Recognition of a STAS domain protein by a helical minibinder

The target, a STAS domain protein from Planctomycetaceae, has the sequence: MPVAPQITNLDQATVVALGPDYKNITEEIVGSASNVLMTAAANEQPNLVLDFADIEFFGSSFIEVLFRVWKRLQQRGGRFALANVSTYCHEVLKTTHLDSIWPVCATVDDAARVLKTPV

The starting binder, 73 residues long, has the sequence: MSEKEELRAEARAVFDEGRREGVSSEELVRRIQRILFKEMSESDEMVKIIFAVYKEFVEEIDAMEKAAKAAAQ

Structure prediction before any mutation:
């Protein structure tokens, strides 16, 4: 049975887990990942955490998606954080220096906590 | 001038000022982020343009950092 992406509501953030079908976010599936994330970004709760636990690889198209999601959240007064980011994926984010803007936390709970604190 | 060229020129001015001040690469990136990411646009096209310009400057800053480290070896 395939595992659909999960959108979970916490008090301080919407949490998105794309699931094992998104282990490698290639050009073929980046559009569906974008659709899931943009749907979650429209949630009543404007803060969003992307859980990277199942994500092992992504390309520059996905970074552009994350940037778009972030801008959409900002327009609604919300913030964007990443959780469970592997060392490899974190190094990819460092290439664009976006890890200095988006909190990268060890766990979803830590990310949600960070988003609760005003910047 | 196109919107992309205007953004590039604005970021270039910030970059050149930071270089004259002798600020770190990390501070240059932060200043580029501040000037380019201040716009709150829903347009997919504008978001792509902003990110494309941002990548140009990040790549330039990273190349300068690598060259400086190589020269110091």
């Amino acid at each position: 049975m395939p595992v659909a992406p999960q959108i979970t509501n916490l008090d301080q953030a919407t949490v998105v887990a794309l699931g094992p079908d998104y282990k490698n976010i290639t050009e073929e599936i980046v559009g569906s990942a974008s659709n899931v994330l943009m749907t979650a970004a429209a949630n009543e709760q404007p803060n969003l955490v992307l859980d990277f636990a199942d994500i092992e690889f992504f390309g520059s198209s996905f970074i552009e998606v994350l940037f778009r999601v972030w801008k959409r959240l900002q327009q609604r007064g919300g913030r964007f954080a990443l959780a469970n980011v592997s060392t490899y994926c974190h190094e990819v984010l460092k290439t664009t220096h976006l890890d200095s803007i988006w909190p990268v936390c060890a766990t979803v709970d830590d990310a949600a906590r960070v988003l609760k604190t005003p910047v | 001038m196109s919107e992309k060229e205007e953004l590039r020129a604005e970021a270039r001015a910030v970059f050149d000022e930071g270089r004259r001040e002798g600020v770190s690469s990390e501070e240059l990136v932060r200043r580029i982020q501040r000037i380019l990411f201040k716009e709150m646009s829903e347009s997919d096209e504008m978001v792509k343009i902003i990110f494309a310009v941002y990548k140009e400057f990040v790549e330039e800053i990273d190349a300068m950092e690598k060259a400086a480290k190589a020269a110091a070896q």

The site is mostly helical. One stretch of the target presents hydrophobic Ile63, Phe67 and Trp70 alongside charged Glu64, Arg68, Lys71 and Arg72. Another, from Thr95 to Ile101, includes Leu98 and the loop residue His97. The binder meets them with its second helix (Val29, Gln33, Phe37), its third helix (Asp44 to Asp62) and the loop between. All structures and effects on binding are computed, and none has been tested experimentally.

Each design is made from the best one so far, called the reference, and compared with it. Mutations are always in the binder.

The Glu39Gln + Val47Asn design, set against the starting reference, is a weaker predicted binder. Loop residue 39 loses its backbone hydrogen bond to target Lys71. Val47, in the third helix, packs against target Phe67, Arg68 and Lys71, whereas Asn47 only grazes the first two. A polar amide probably suits this surface poorly, though either mutation could be responsible.

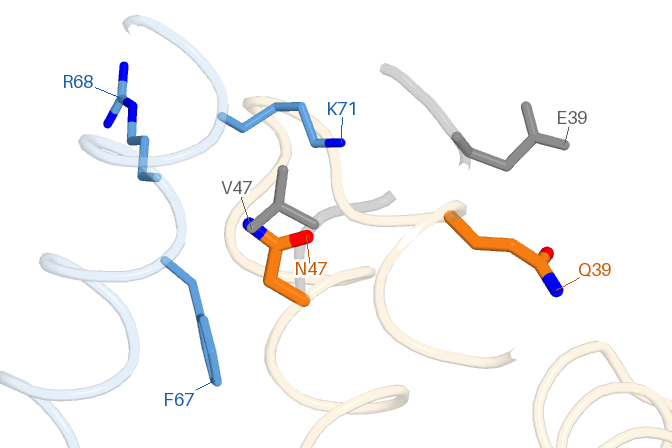
Val47Asn and Glu39Gln near target Phe67, Arg68 and Lys71, with old side chains gray, new ones orange and target residues blue. Throughout, dashed lines are the polar contacts of just the one model drawn; the discussion ignores those that don't recur across predictions.

For Gln33Glu + Phe51Ser, the prediction is a large setback. Glu33 lacks the hydrogen bonds that Gln33 makes to target Ser100 and the His97 backbone, plausibly because a carboxylate cannot donate them. In the third helix, Phe51 covers target Ile63, Glu64 and Phe67, but the small serine reaches only Phe67. The whole binder also shifts on the site.

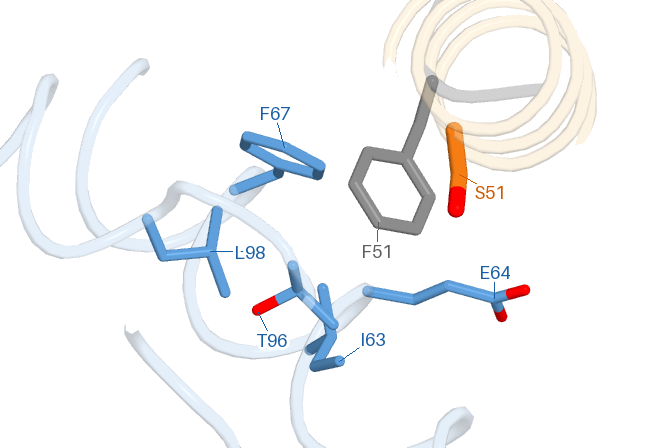
Phe51Ser with target Ile63, Glu64 and Phe67.

With Lys48Arg, the binder is predicted to be comparable to the reference. Lys48, in the third helix, has no lasting contact with the target, while Arg48 forms a salt bridge with target Glu64. An exposed ion pair competes with water, which may be why it adds nothing. The mutation is not kept.

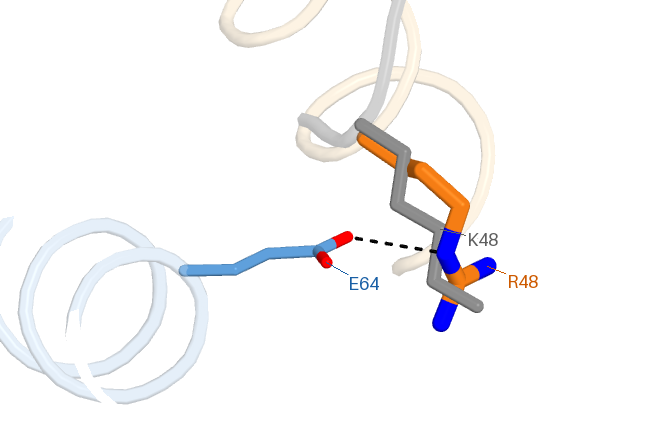
Lys48Arg with target Glu64.

Modeling suggests that Phe51Ile + Tyr54Gln severely hinders recognition. No reliable binding arrangement emerges. The design removes both the Phe51 ring and that of Tyr54, which packs on target Thr96 and Leu98 and hydrogen-bonds to the Thr96 backbone. Smaller side chains may leave the third helix with too little grip.

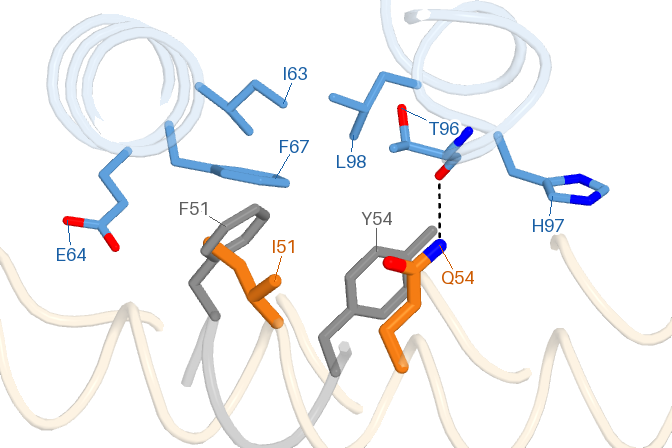
Phe51Ile and Tyr54Gln with target Ile63, Phe67, Thr96 and Leu98.

Glu42Ile + Phe51His is predicted to enhance affinity. In the loop, Glu42 merely brushes target Gln75, whereas Ile42 lies against Lys71, Arg72 and Gln75. His51 keeps the phenylalanine's packing, extends it to target Ser60 and hydrogen-bonds to Glu64, which binder Lys48 now also engages. A polar ring seems suited to this boundary between hydrophobic and charged surface, although the two mutations cannot be credited separately. This design becomes the reference.

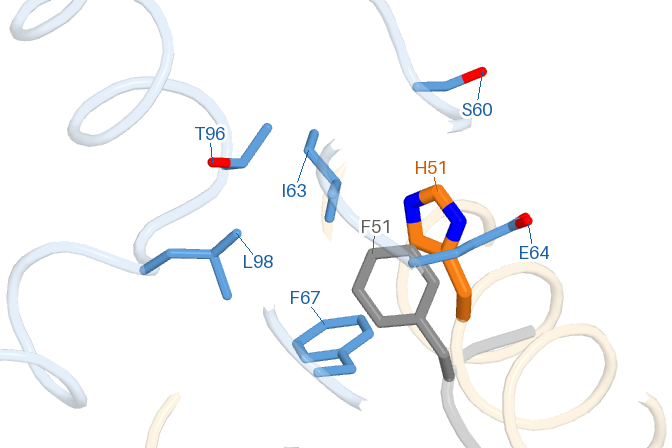
Phe51His with target Ser60, Ile63, Glu64 and Phe67.

The Phe37Trp + Tyr54Leu design is expected to bind far more weakly than the new reference. Its position on the target is uncertain. Phe37 ordinarily rests against target Phe67, Trp70 and Ile101, with its backbone hydrogen-bonded to Lys71. Tryptophan may crowd that patch, while Leu54 has no hydroxyl to offer the target's Thr96 backbone.

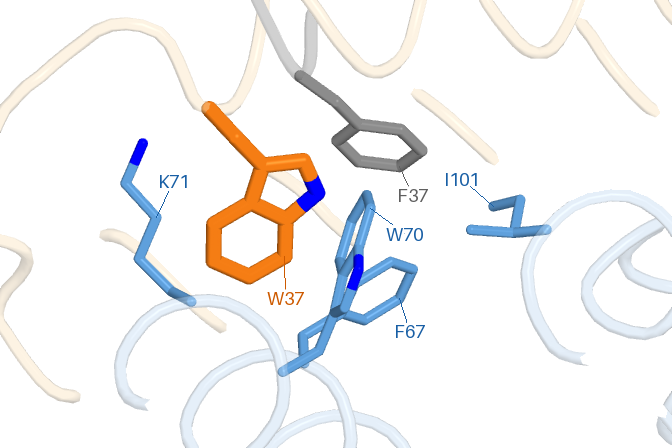
Phe37Trp with target Phe67, Trp70, Lys71 and Ile101.

The computed result for Val47Arg is a major setback. No dependable complex is found. The valine fits against target Glu64, Phe67 and Arg68, so a long, positive side chain probably lacks room and may be repelled by Arg68.

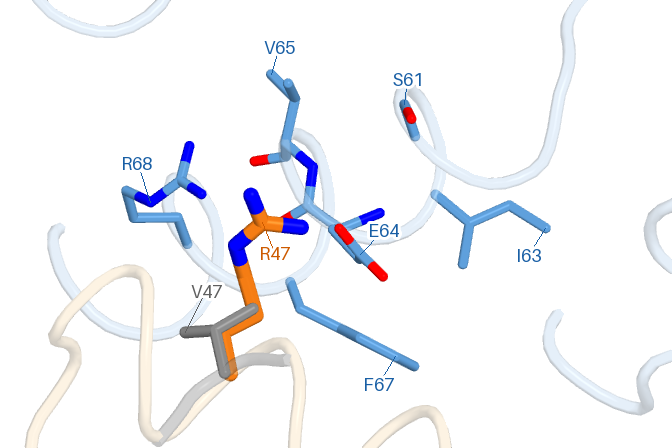
Val47Arg laid onto the earlier design's pose, with target Glu64, Phe67 and Arg68.

A binder carrying Val29Ile + Tyr54Trp is predicted to be much weaker than the reference. Ile29 touches target His97 as the valine does. Trp54 retains the hydrogen bond to the target's Thr96 backbone but packs on His97 and Ile101 instead of Leu98, and binder Gln33 loses its bonds to His97 and Ser100. Added bulk in this corner appears to disturb the neighboring polar contacts.

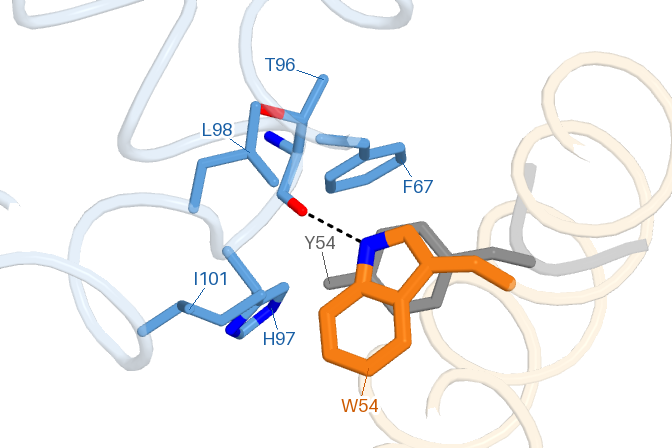
Tyr54Trp with target Thr96, His97, Leu98 and Ile101.

The models indicate that Phe37Tyr + Tyr54Met strongly impairs recognition. The binder cannot be placed with confidence. Tyr37 would bring a hydroxyl to the target's hydrophobic patch, and Met54 gives up both a ring and a hydrogen-bond donor. Either could account for the loss.

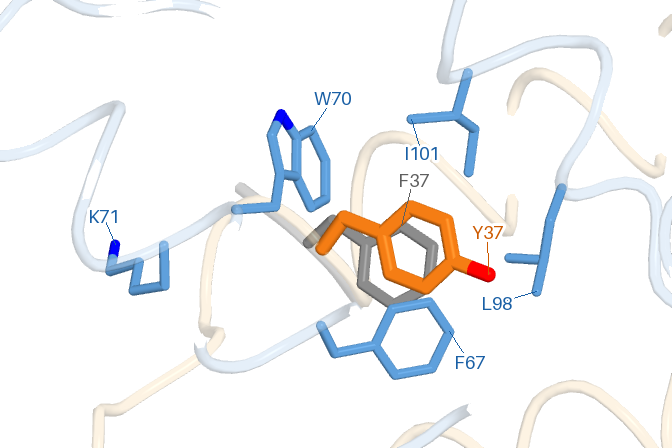
Phe37Tyr with target Phe67, Trp70, Leu98 and Ile101.

Phe37Trp + Ile42Phe is predicted to lower affinity sharply. Trp37 still packs on target Phe67, Trp70 and Ile101, and Phe42 meets the same target residues as the isoleucine. Only the backbone hydrogen bond from residue 37 to target Lys71 disappears. The contacts do little to explain so large a drop, though the bigger rings may fit less comfortably.

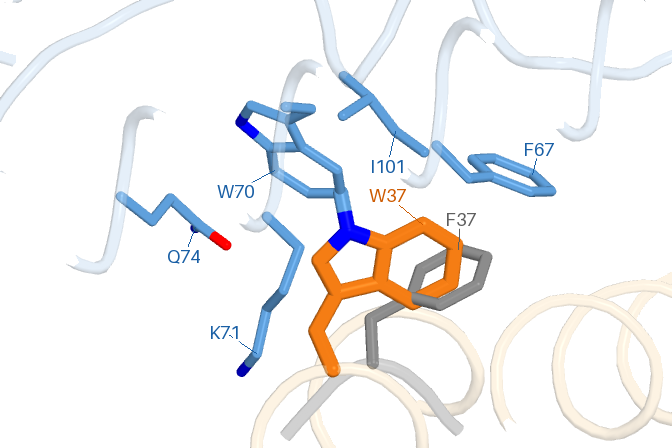
Phe37Trp with target Phe67, Trp70, Lys71 and Ile101.

Relative to the reference, Met40Glu + Ile42Glu is a weaker binder in the models. In the loop, Glu40 exchanges the methionine's packing on target Lys71 for a backbone hydrogen bond to Gln75. Glu42 gains a salt bridge to target Arg72 but leaves Lys71 and Gln75, and binder Lys48 parts from target Glu64. The new polar contacts apparently fail to repay these losses.

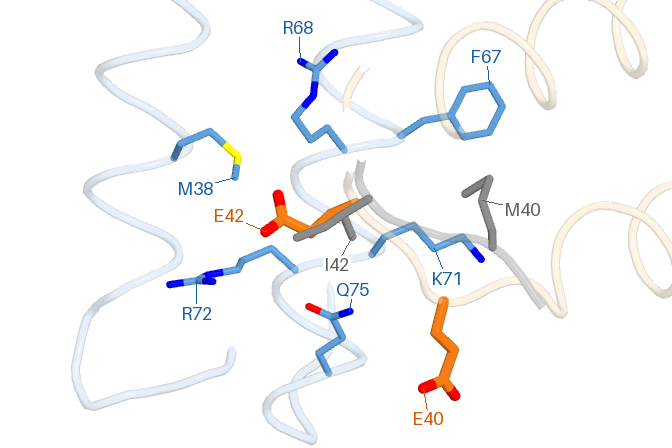
Ile42Glu and Met40Glu with target Lys71, Arg72 and Gln75.

For Phe37Gln + Val58Gln, the calculations point to a severe setback. They yield no trustworthy pose. Amides replace both the ring on the target's aromatic patch and the third-helix valine that touches target His97. Burying polar groups without partners is costly, which may be the difficulty here.

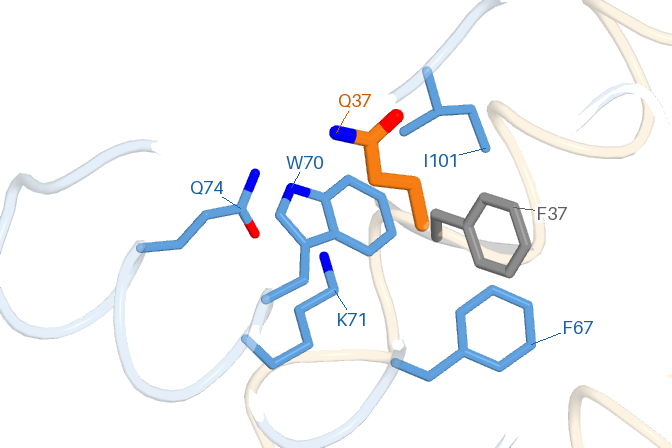
Phe37Gln laid onto the earlier design's pose, with target Phe67, Trp70 and Ile101.

With Phe37Tyr + Tyr54Trp, the predicted binding falls far below that of the reference. No well-defined complex results. Both positions remain aromatic, so aromatic character alone seems insufficient, and ring size and the placement of polar atoms probably matter too.

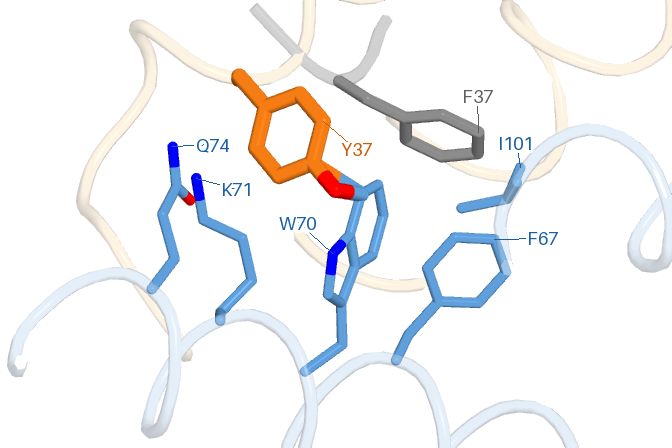
Phe37Tyr with target Phe67, Trp70, Lys71 and Ile101.

Modeling suggests that Asp44Pro greatly hinders recognition. The binder has no convincing position on the site. Asp44, near the start of the third helix, forms a salt bridge with target Arg68. Proline removes that charge and constrains the backbone, and the two effects cannot be told apart.

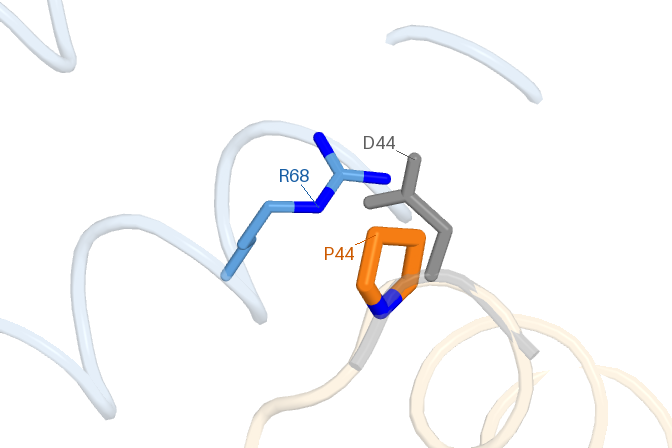
Asp44Pro laid onto the earlier design's pose, with target Arg68.

Asp62Asn is computed to enhance affinity. Asp62, farther along the third helix, hydrogen-bonds to target His97 in the starting design but has no stable partner in the reference. Asn62 bonds to both His97 and the backbone of target Thr95. The likely advantage is that an amide can donate as well as accept hydrogen bonds. This design becomes the reference.

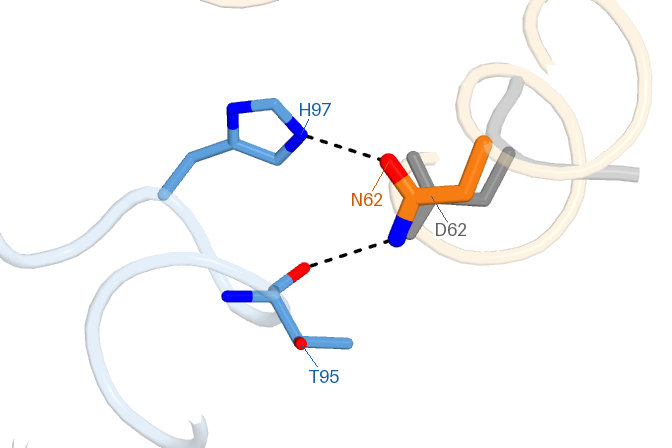
Asp62Asn with target Thr95 and His97.

The Lys48Arg design, made from this reference, is predicted to be an equivalent binder. Here the lysine has a salt bridge to target Glu64, and the arginine makes only glancing contact. The ion pair again seems to count for little, and Lys48 stays.

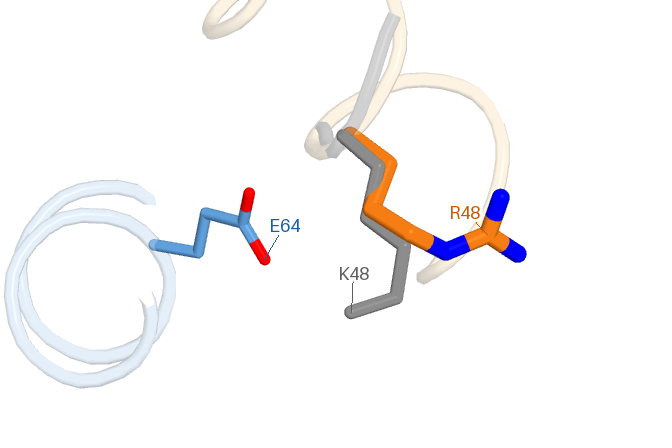
Lys48Arg beside target Glu64.

The modeled effect of Phe37Leu is a setback. Leu37 keeps target Trp70 and the bond to Lys71 but loses Phe67 and Ile101, leaning toward Gln74 instead. Despite some new contacts elsewhere, binder Gln33 loses its hydrogen bonds and Val47 leaves target Phe67. This single mutation suggests that the phenyl ring both spans the patch and holds the surrounding contacts in register.

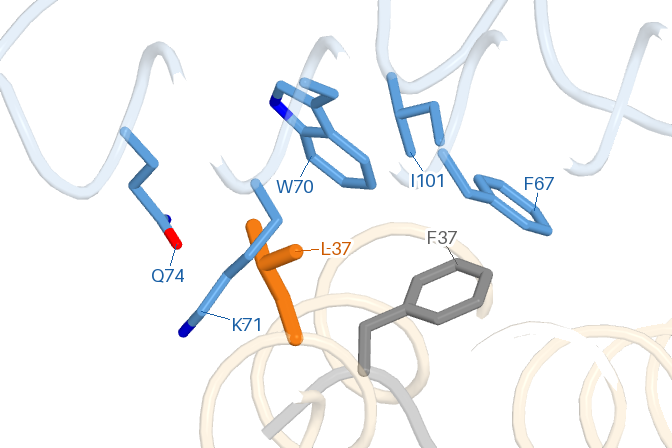
Phe37Leu with target Phe67, Trp70, Gln74 and Ile101.

A binder with Ile42Asp + Ile50Val is predicted to be stronger than the reference. Ile42 by now touches only target Lys71, while Asp42 packs on Lys71 and Arg72 and forms a salt bridge with the latter. Neither residue at third-helix position 50 maintains contact with the target. Charge pairing is a plausible explanation, but an indirect effect of Val50 is not excluded, and the weaker designs with Glu42 bridging to Arg72 show that such a pair is no guarantee. This design becomes the reference.

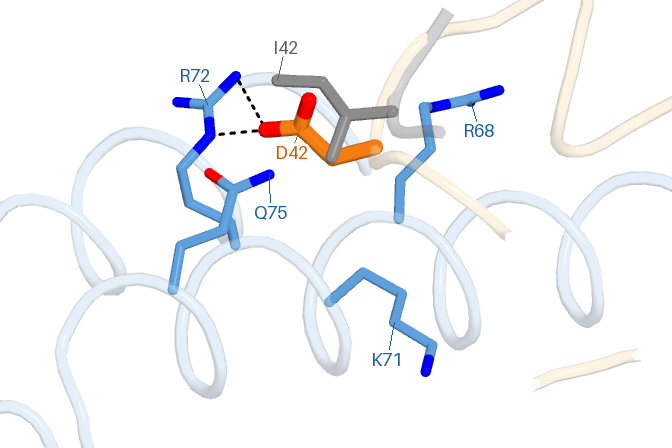
Ile42Asp with target Arg68, Lys71, Arg72 and Gln75.

The models indicate that Ser41Thr + Lys48Arg leaves recognition essentially unchanged. Serine and threonine at loop position 41 both just skim target Lys71, and Arg48 again loosens the contact with target Glu64. Both positions appear peripheral, and neither mutation is kept.

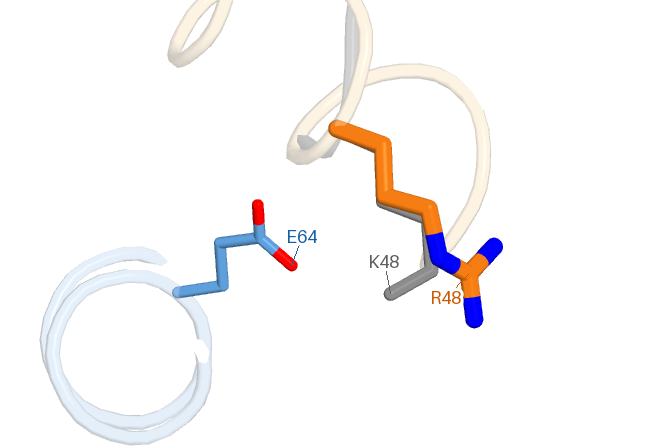
Lys48Arg and target Glu64.

The best design overall carries Glu42Asp + Ile50Val + Phe51His + Asp62Asn relative to the start. It is predicted to bind far better than the starting binder, with a confidently modeled interface. Its sequence is: MSEKEELRAEARAVFDEGRREGVSSEELVRRIQRILFKEMSDSDEMVKIVHAVYKEFVEEINAMEKAAKAAAQ

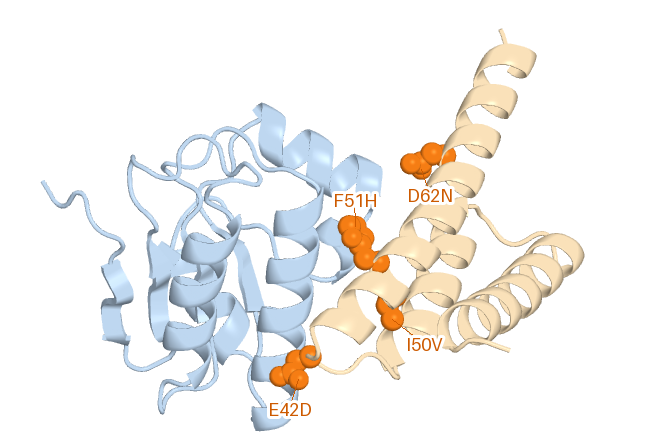
The final complex, with the target pale blue, the binder pale orange and side chains that differ from the start as orange spheres.

The predictions favor a closely fitted hydrophobic center, with binder Phe37 on target Phe67, Trp70 and Ile101, flanked by Met40 and a small, nonpolar Val47. They favor a ring at position 51, with histidine able to cover target Ile63 and Phe67 while bonding to Glu64. Tyr54 belongs against target Leu98 and the Thr96 backbone: every design replacing it fares far worse, although each also carries another mutation.

Around this center, the predictions favor neutral amides at binder positions 33 and 62, which bond to the target's Thr95 to Ser100 segment, with Val29 and Val58 packing on its His97. Aspartates at 42 and 44 complement target Arg72 and Arg68, while position 48 accepts lysine or arginine. The clearest things to avoid are leucine at 37, arginine at 47 and proline at 44. Paired mutations also argue against larger or polar residues at 37 and against trading the packing at 40, 47 or 51 for a small polar or acidic side chain.